# Designing a nanobody against a Ktedonobacterales antibiotic biosynthesis monooxygenase

Target sequence: MIIVVFKHRPRAGVNLQEYDQFIKDLYLLGKQIPGFLSVSEYSAENGDRVAIEHFATMQALEQWRAFPEHIRMIQLGWERFYGSYTAQVCTTVSSVSWSVDSPVVKEEKG

Starting nanobody, numbered sequentially along the chain: QVQLQESGGGLVQPGGSLRLSCAASGRTFTILVSSWFRQAPGKEREFVATANRSLSILFYADSVQGRFTVSRDNAKNTVYLQMNSLKPEDTAVYYCAILALLEDGVEHFYWGQGTQVTVSS

This is the structural model for those sequences.
């Protein structure tokens, strides 16, 4: 399991609704890549935004990294939307899940 | 500091050829993805071409497919865009962009300053 943590702070005064639509459209296309498993997006109270992307393999991540619409979105982010950003590529060491609606602890098969 | 330097632009007649180069200077890093974009006056920057490190994954914009080719020189850490059969609509500032892997495992994009290509009779 490959995990990408993309954190950014939006530039002051930018149209976040426009950004959110661009990124939504991009992720719909990205999910068609075999091995692009999921993406979760978060906003923090301090204005930071985080996307957490899961890939089955490094090959799937390489396809995503070279995907033209993804590269175009990064260019747009650099020019118009991002005040700052980082990306970290990680591997899963272990995982645990739990839900109040399903209280049995689930372990990620890996 | 890492800086990208494009070169090889200029004035060329329709049907002509140019080869653009994108060379990294400053600290050395691993190139994961290299890309070319272009921007004509009054227009948004548009995608031209991209390649992964091994050149096993290649994308070209429909408007340049079959005319443009990405290549690289590993010894010089340099990426090239060969542009053949140039047309007036290819007139733009061409930018390279590199997804780089730094020693701490952090990935970062670097963008070049651009080189002008003018296709005019």
């Amino acid at each position: 399991m490959i995990i990408v943590v993309f954190k950014h702070r939006p530039r002051a005064g930018v149209n976040l609704q426009e950004y959110d639509q661009f990124i939504k459209d991009l992720y719909l296309l990205g999910k068609q890549i075999p091995g692009f498993l999921s993406v979760s997006e978060y906003s923090a109270e301090n204005g930071d935004r985080v996307a957490i992307e899961h890939f089955a393999t490094m090959q799937a991540l390489e396809q995503w990294r070279a995907f033209p619409e993804h590269i175009r979105m990064i260019q747009l982010g650099w020019e118009r939307f991002y005040g700052s950003y980082t990306a970290q590529v990680c591997t899963t060491v272990s995982s645990v899940s739990w839900s109040v609606d399903s209280p049995v602890v689930k372990e990620e098969k890996g | 500091q890492v800086q990208l330097q494009e070169s090889g632009g200029g004035l060329v007649q329709p049907g002509g050829s140019l080869r653009l180069s994108c060379a990294a200077s400053g600290r050395t890093f691993t190139i994961l993805v290299s890309s070319w974009f272009r921007q004509a006056p009054g227009k948004e920057r548009e995608f031209v071409a991209t390649a992964n490190r091994s050149l096993s994954i290649l994308f070209y914009a429909d408007s340049v497919q079959g005319r443009f080719t990405v290549s690289r020189d590993n010894a010089k850490n340099t990426v090239y865009l060969q542009m053949n059969s140039l047309k007036p609509e290819d007139t733009a500032v061409y930018y390279c962009a590199i997804l780089a892997l730094l020693e701490d495992g952090v990935e970062h994009f670097y963008w070049g300053q651009g080189t002008q290509v003018t296709v005019s009779s």

All structures here are computed models, and the binding outcomes are predicted from them, not measured.

## The target helix around R65 and I71

The first variant, N52T/F109V, is predicted to bind far worse than the start. Binder F109 originally rests against target I71 and I74, while binder N52 only grazes target E62. Valine may be too short to cover those isoleucines, but the variant cannot be placed reliably, so the start remains the working design.

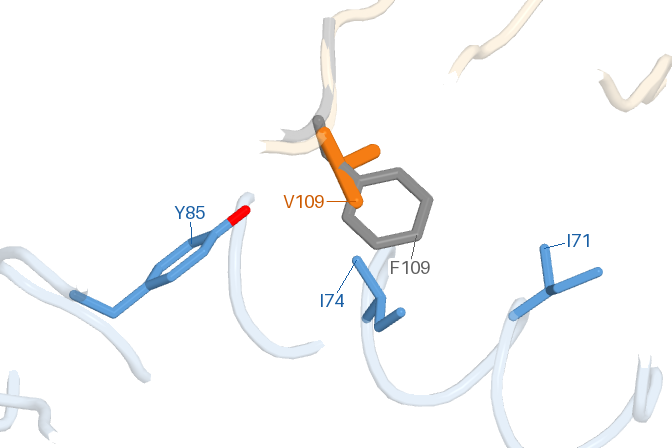
F109V near target I71, I74 and Y85, with the old side chain gray, the new one orange and target residues blue. Only one of the repeated predictions is pictured each time, with dashes for its possible hydrogen bonds; some don't hold up in repeat predictions, and the text doesn't count them.

S35I/H108M gives a large predicted gain and becomes the working design. Binder S35 hardly reaches target I71, whereas isoleucine packs against it, plausibly a better hydrophobic match. Position 108 makes no steady contact either way, though an indirect effect is possible. Elsewhere, binder L101 and the G105 backbone engage target V89, and binder N52 settles against target E62. Binder F109 lets go of target I71, and binder W111 of target Q75.

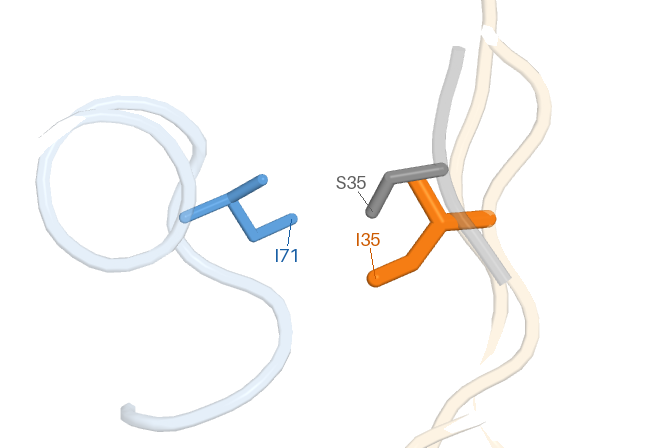
S35I beside target I71.

T50F/E107V ranks far lower, with no dependable pose. In the working design, binder E107 forms a salt bridge with target R65, pairs its backbone with target A87 and lies against A87 and V89. Valine cannot supply that charge, and phenylalanine may crowd the space binder T50 occupies by target A66 and I71.

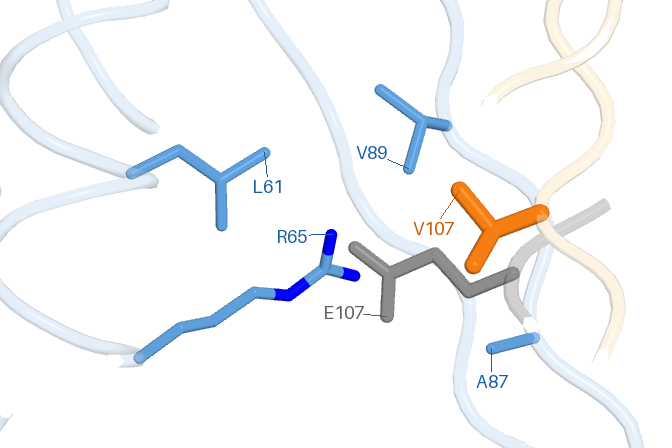
E107V with target L61, R65, A87 and V89.

## CDR2 and CDR3 along the helix and strand

I57L/F59Y comes out behind in the prediction. Binder position 57 keeps target Q63 but loses E62, and position 59 keeps target A66 and P68 but loses F67. Even a shifted branch and an added hydroxyl seem to loosen the fit of CDR2.

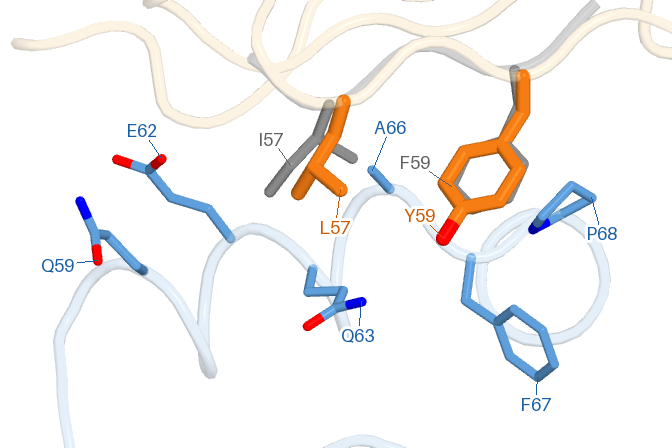
I57L and F59Y facing target E62, Q63, A66, F67 and P68.

V33N/L99I is predicted to impair binding. Binder V33 covers target R65 and A66, but the polar asparagine keeps only R65. Binder L99 also leans on target R65, whereas isoleucine merely brushes R65 and I74. Other packing on target E62, F67 and V89 disappears, and a salt bridge from binder R45 to target E79 apparently does not compensate.

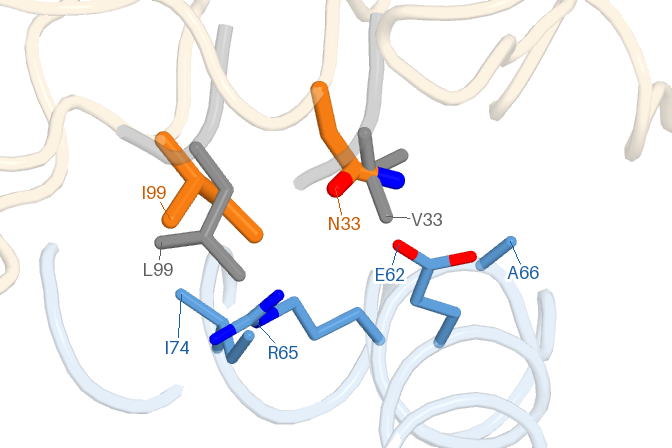
V33N and L99I near target E62, R65, A66 and I74.

I57H/E107D brings a large predicted loss and leaves the binding mode uncertain. Aspartate keeps the charge but is one carbon shorter, so it may struggle to reach target R65 while the backbone pairs with target A87. Histidine could also be responsible, since it replaces the isoleucine lying on target E62 and Q63.

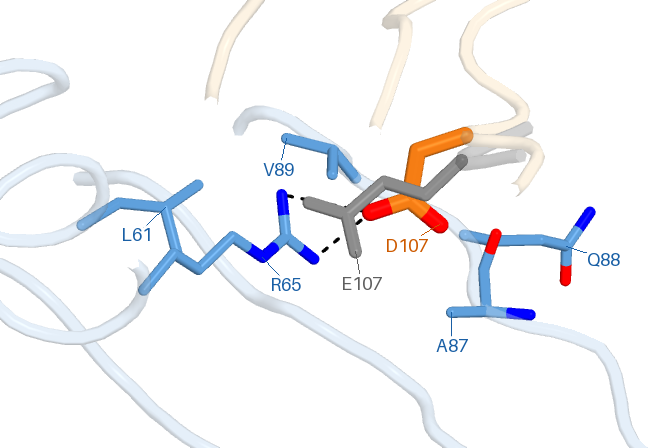
E107D with target L61, R65, A87, Q88 and V89.

L32Q/E107I is predicted to bind far worse, and no convincing complex emerges. Binder L32 only skims target M58 and E62 at this stage, which makes removal of the salt bridge to target R65 the likelier cause.

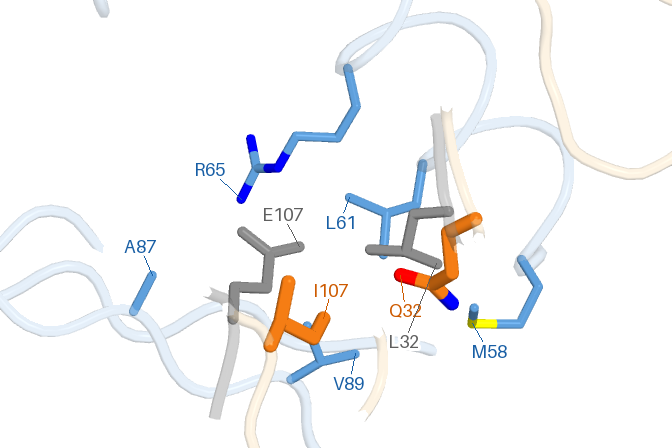
L32Q and E107I laid onto the earlier design's pose, near target M58, L61, R65, A87 and V89.

F59L/F109Y falls far behind in the prediction. It removes the ring that spans target A66, F67 and P68, and adds a hydroxyl to the ring beside target W78. Either could disturb a largely nonpolar contact, but the model is too uncertain to show which.

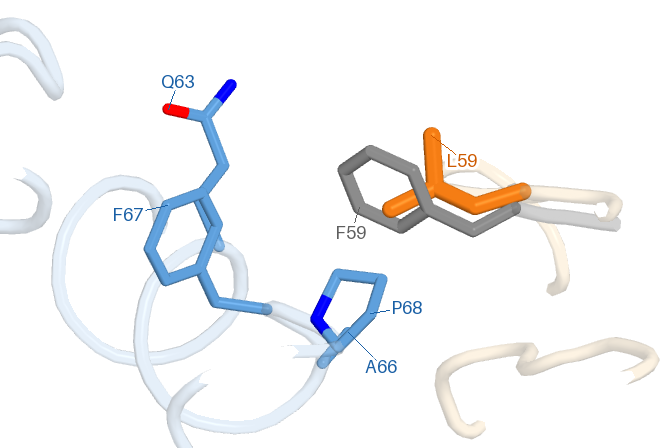
F59L opposite target Q63, A66, F67 and P68.

## The T86 to V89 strand and the surface around A66

L101I/V106W is predicted to bind better, and both substitutions join the working design. Binder V106 scarcely meets target A87 and Q88, while tryptophan's broad ring lies along T86, A87 and Q88. Binder I101 keeps target V89 and adds M58, and binder L32 now reaches target L61. Fuller coverage of the strand and neighboring helix probably explains the gain.

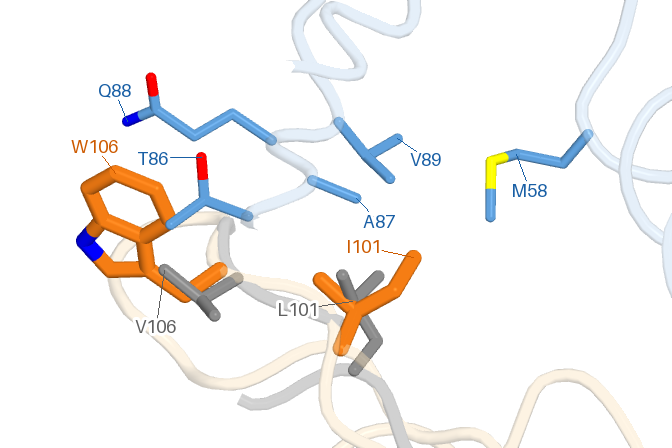
L101I and V106W against target M58 and T86 to V89.

T50S/D104Y ranks higher and is carried forward too. Serine gives up threonine's contact with target I71, but stays on target A66 and hydrogen bonds to its backbone. Binder D104 has no steady partner, whereas Y104 makes a backbone hydrogen bond to target Q88. Either new bond may contribute.

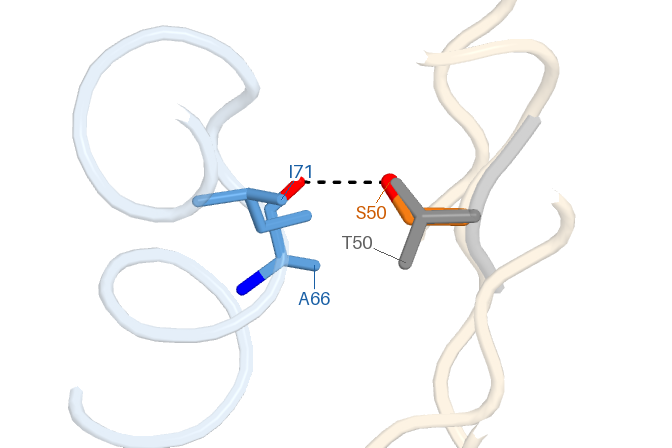
T50S beside target A66 and I71.

With I35T/S50T, the result is a predicted loss. Restoring binder T50 trades the hydrogen bond to target A66 for contact with target I71. Binder T35 still touches I71, but offers it a more polar surface, and binder F47 loses its hold there. Both substitutions are plausible causes.

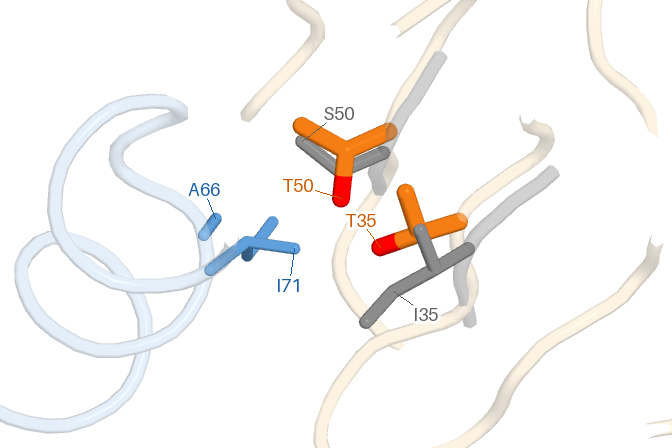
I35T and S50T around target A66 and I71.

I57F/F109L leaves predicted binding about the same, so the working design stays as it is. Binder F57 adds target Q59 to E62 and Q63. Binder F109 now packs against target I74 and W78, but leucine only grazes target I74 and Y85, and binder F37 loses target Q75. A gain and a loss may cancel, or both may be minor.

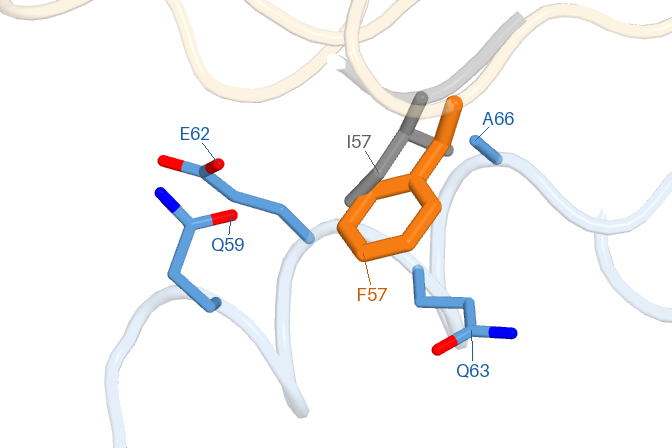
I57F near target Q59, E62, Q63 and A66.

I35A/F59Y ranks far lower. Alanine still touches target I71, with much less side chain to offer, and tyrosine drops the contact binder F59 now has with target Q63. Binder L32, F37 and F47 lose packing, although F109 and W111 gain some. Since the earlier variant containing F59Y suffers less, underfilling around target I71 is a reasonable suspect, though the backgrounds differ.

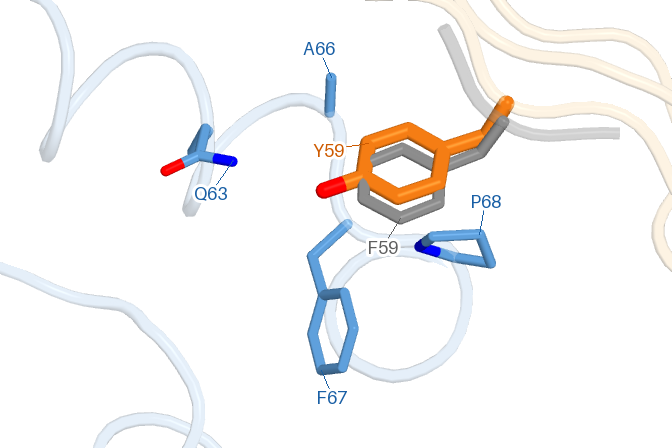
F59Y with target Q63, A66, F67 and P68.

## CDR1 and CDR2 around target E62

L32A/Y104D is predicted to impair binding severely. Binder L32 by now spans target L61, E62 and R65, while alanine barely reaches R65. Returning to binder D104 removes the hydrogen bond to target Q88. Binder S50, N52 and I101 also lose packing, suggesting a wider loosening despite new contacts from W106 and W111.

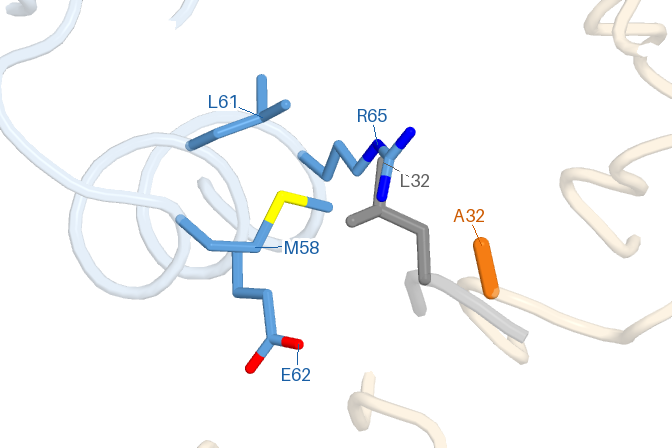
L32A near target M58, L61, E62 and R65.

The prediction puts I35V/N52S behind the working design. Serine stays against target E62 but lacks asparagine's hydrogen bond to it, perhaps for want of reach. Valine keeps target I71 with one carbon fewer, which may add to the cost.

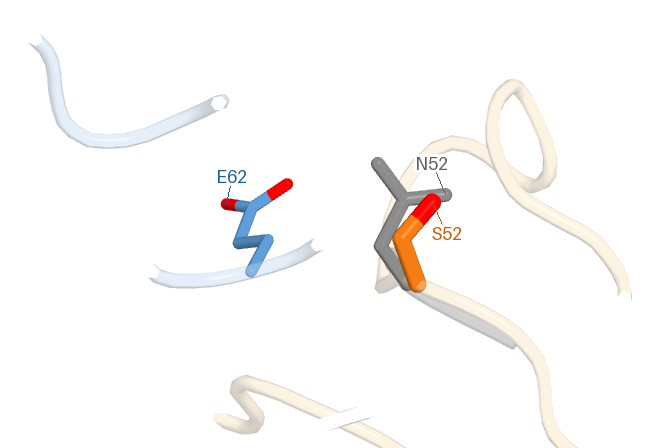
N52S beside target E62.

N52D/Y104F is predicted to bind worse. Aspartate replaces a hydrogen bond donor with a negative charge next to target E62, so repulsion is the likely problem. Binder F104 keeps the backbone bond to target Q88, which evidently needs no tyrosine hydroxyl. Binder S56 gains a hydrogen bond to target Q59, but binder L32 and I57 lose target L61 and E62, respectively.

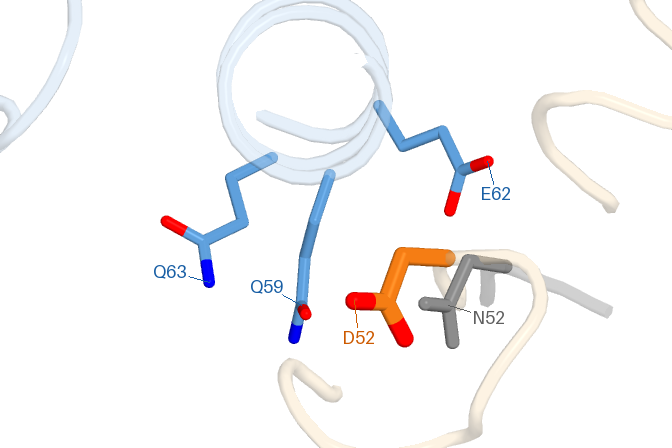
N52D near target Q59, E62 and Q63.

V33P/L99I ranks lower. Proline still meets target R65 and A66, and isoleucine still meets R65, so the contacts do not explain this result.

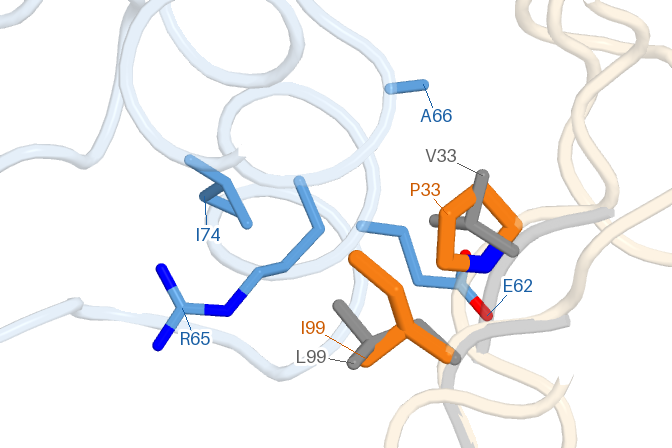
V33P and L99I with target E62, R65, A66 and I74.

## The whole interface

The best design carries S35I/T50S/L101I/D104Y/V106W/H108M. It is predicted to bind far better than the start, with a confidently modeled interface.

Final sequence: QVQLQESGGGLVQPGGSLRLSCAASGRTFTILVSIWFRQAPGKEREFVASANRSLSILFYADSVQGRFTVSRDNAKNTVYLQMNSLKPEDTAVYYCAILAILEYGWEMFYWGQGTQVTVSS

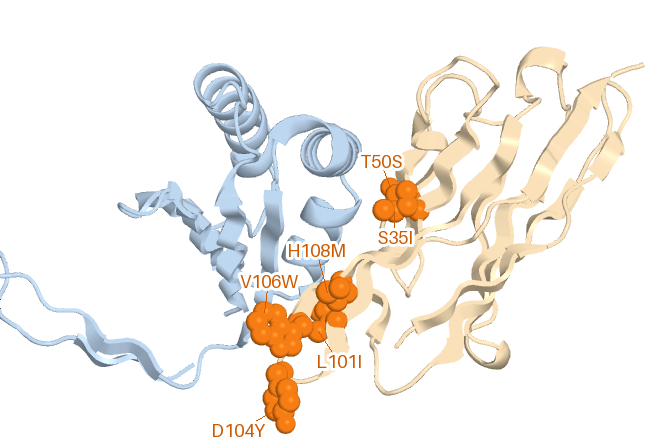
The final complex, with the target pale blue, the binder pale orange and side chains that differ from the start as orange spheres.

The predictions favor a binder that covers the target's helical face and pairs CDR3 with its T86 to V89 strand. Because substitutions come in pairs, preferences at single positions are inferences.

On the helical face, they favor hydrophobic bulk: binder I35, with F37 and F47, around target I71; binder F59 over target A66 to P68; and binder L32, V33 and L99 around target R65. Binder F109 and W111 cover target W78. The favored polar partners are binder S50 for the target A66 backbone, N52 for target E62, and E107 for target R65, alongside the unvaried salt bridge from binder E44 to target R72. On the strand, they favor backbone hydrogen bonds at binder positions 104, 105 and 107, a large aromatic at 106 and an aliphatic side chain at 101.

The predictions argue against replacing binder E107, even with aspartate, shrinking I35 or L32, exchanging F59 for leucine or tyrosine, and putting a bulky ring at 50 or an acid at 52.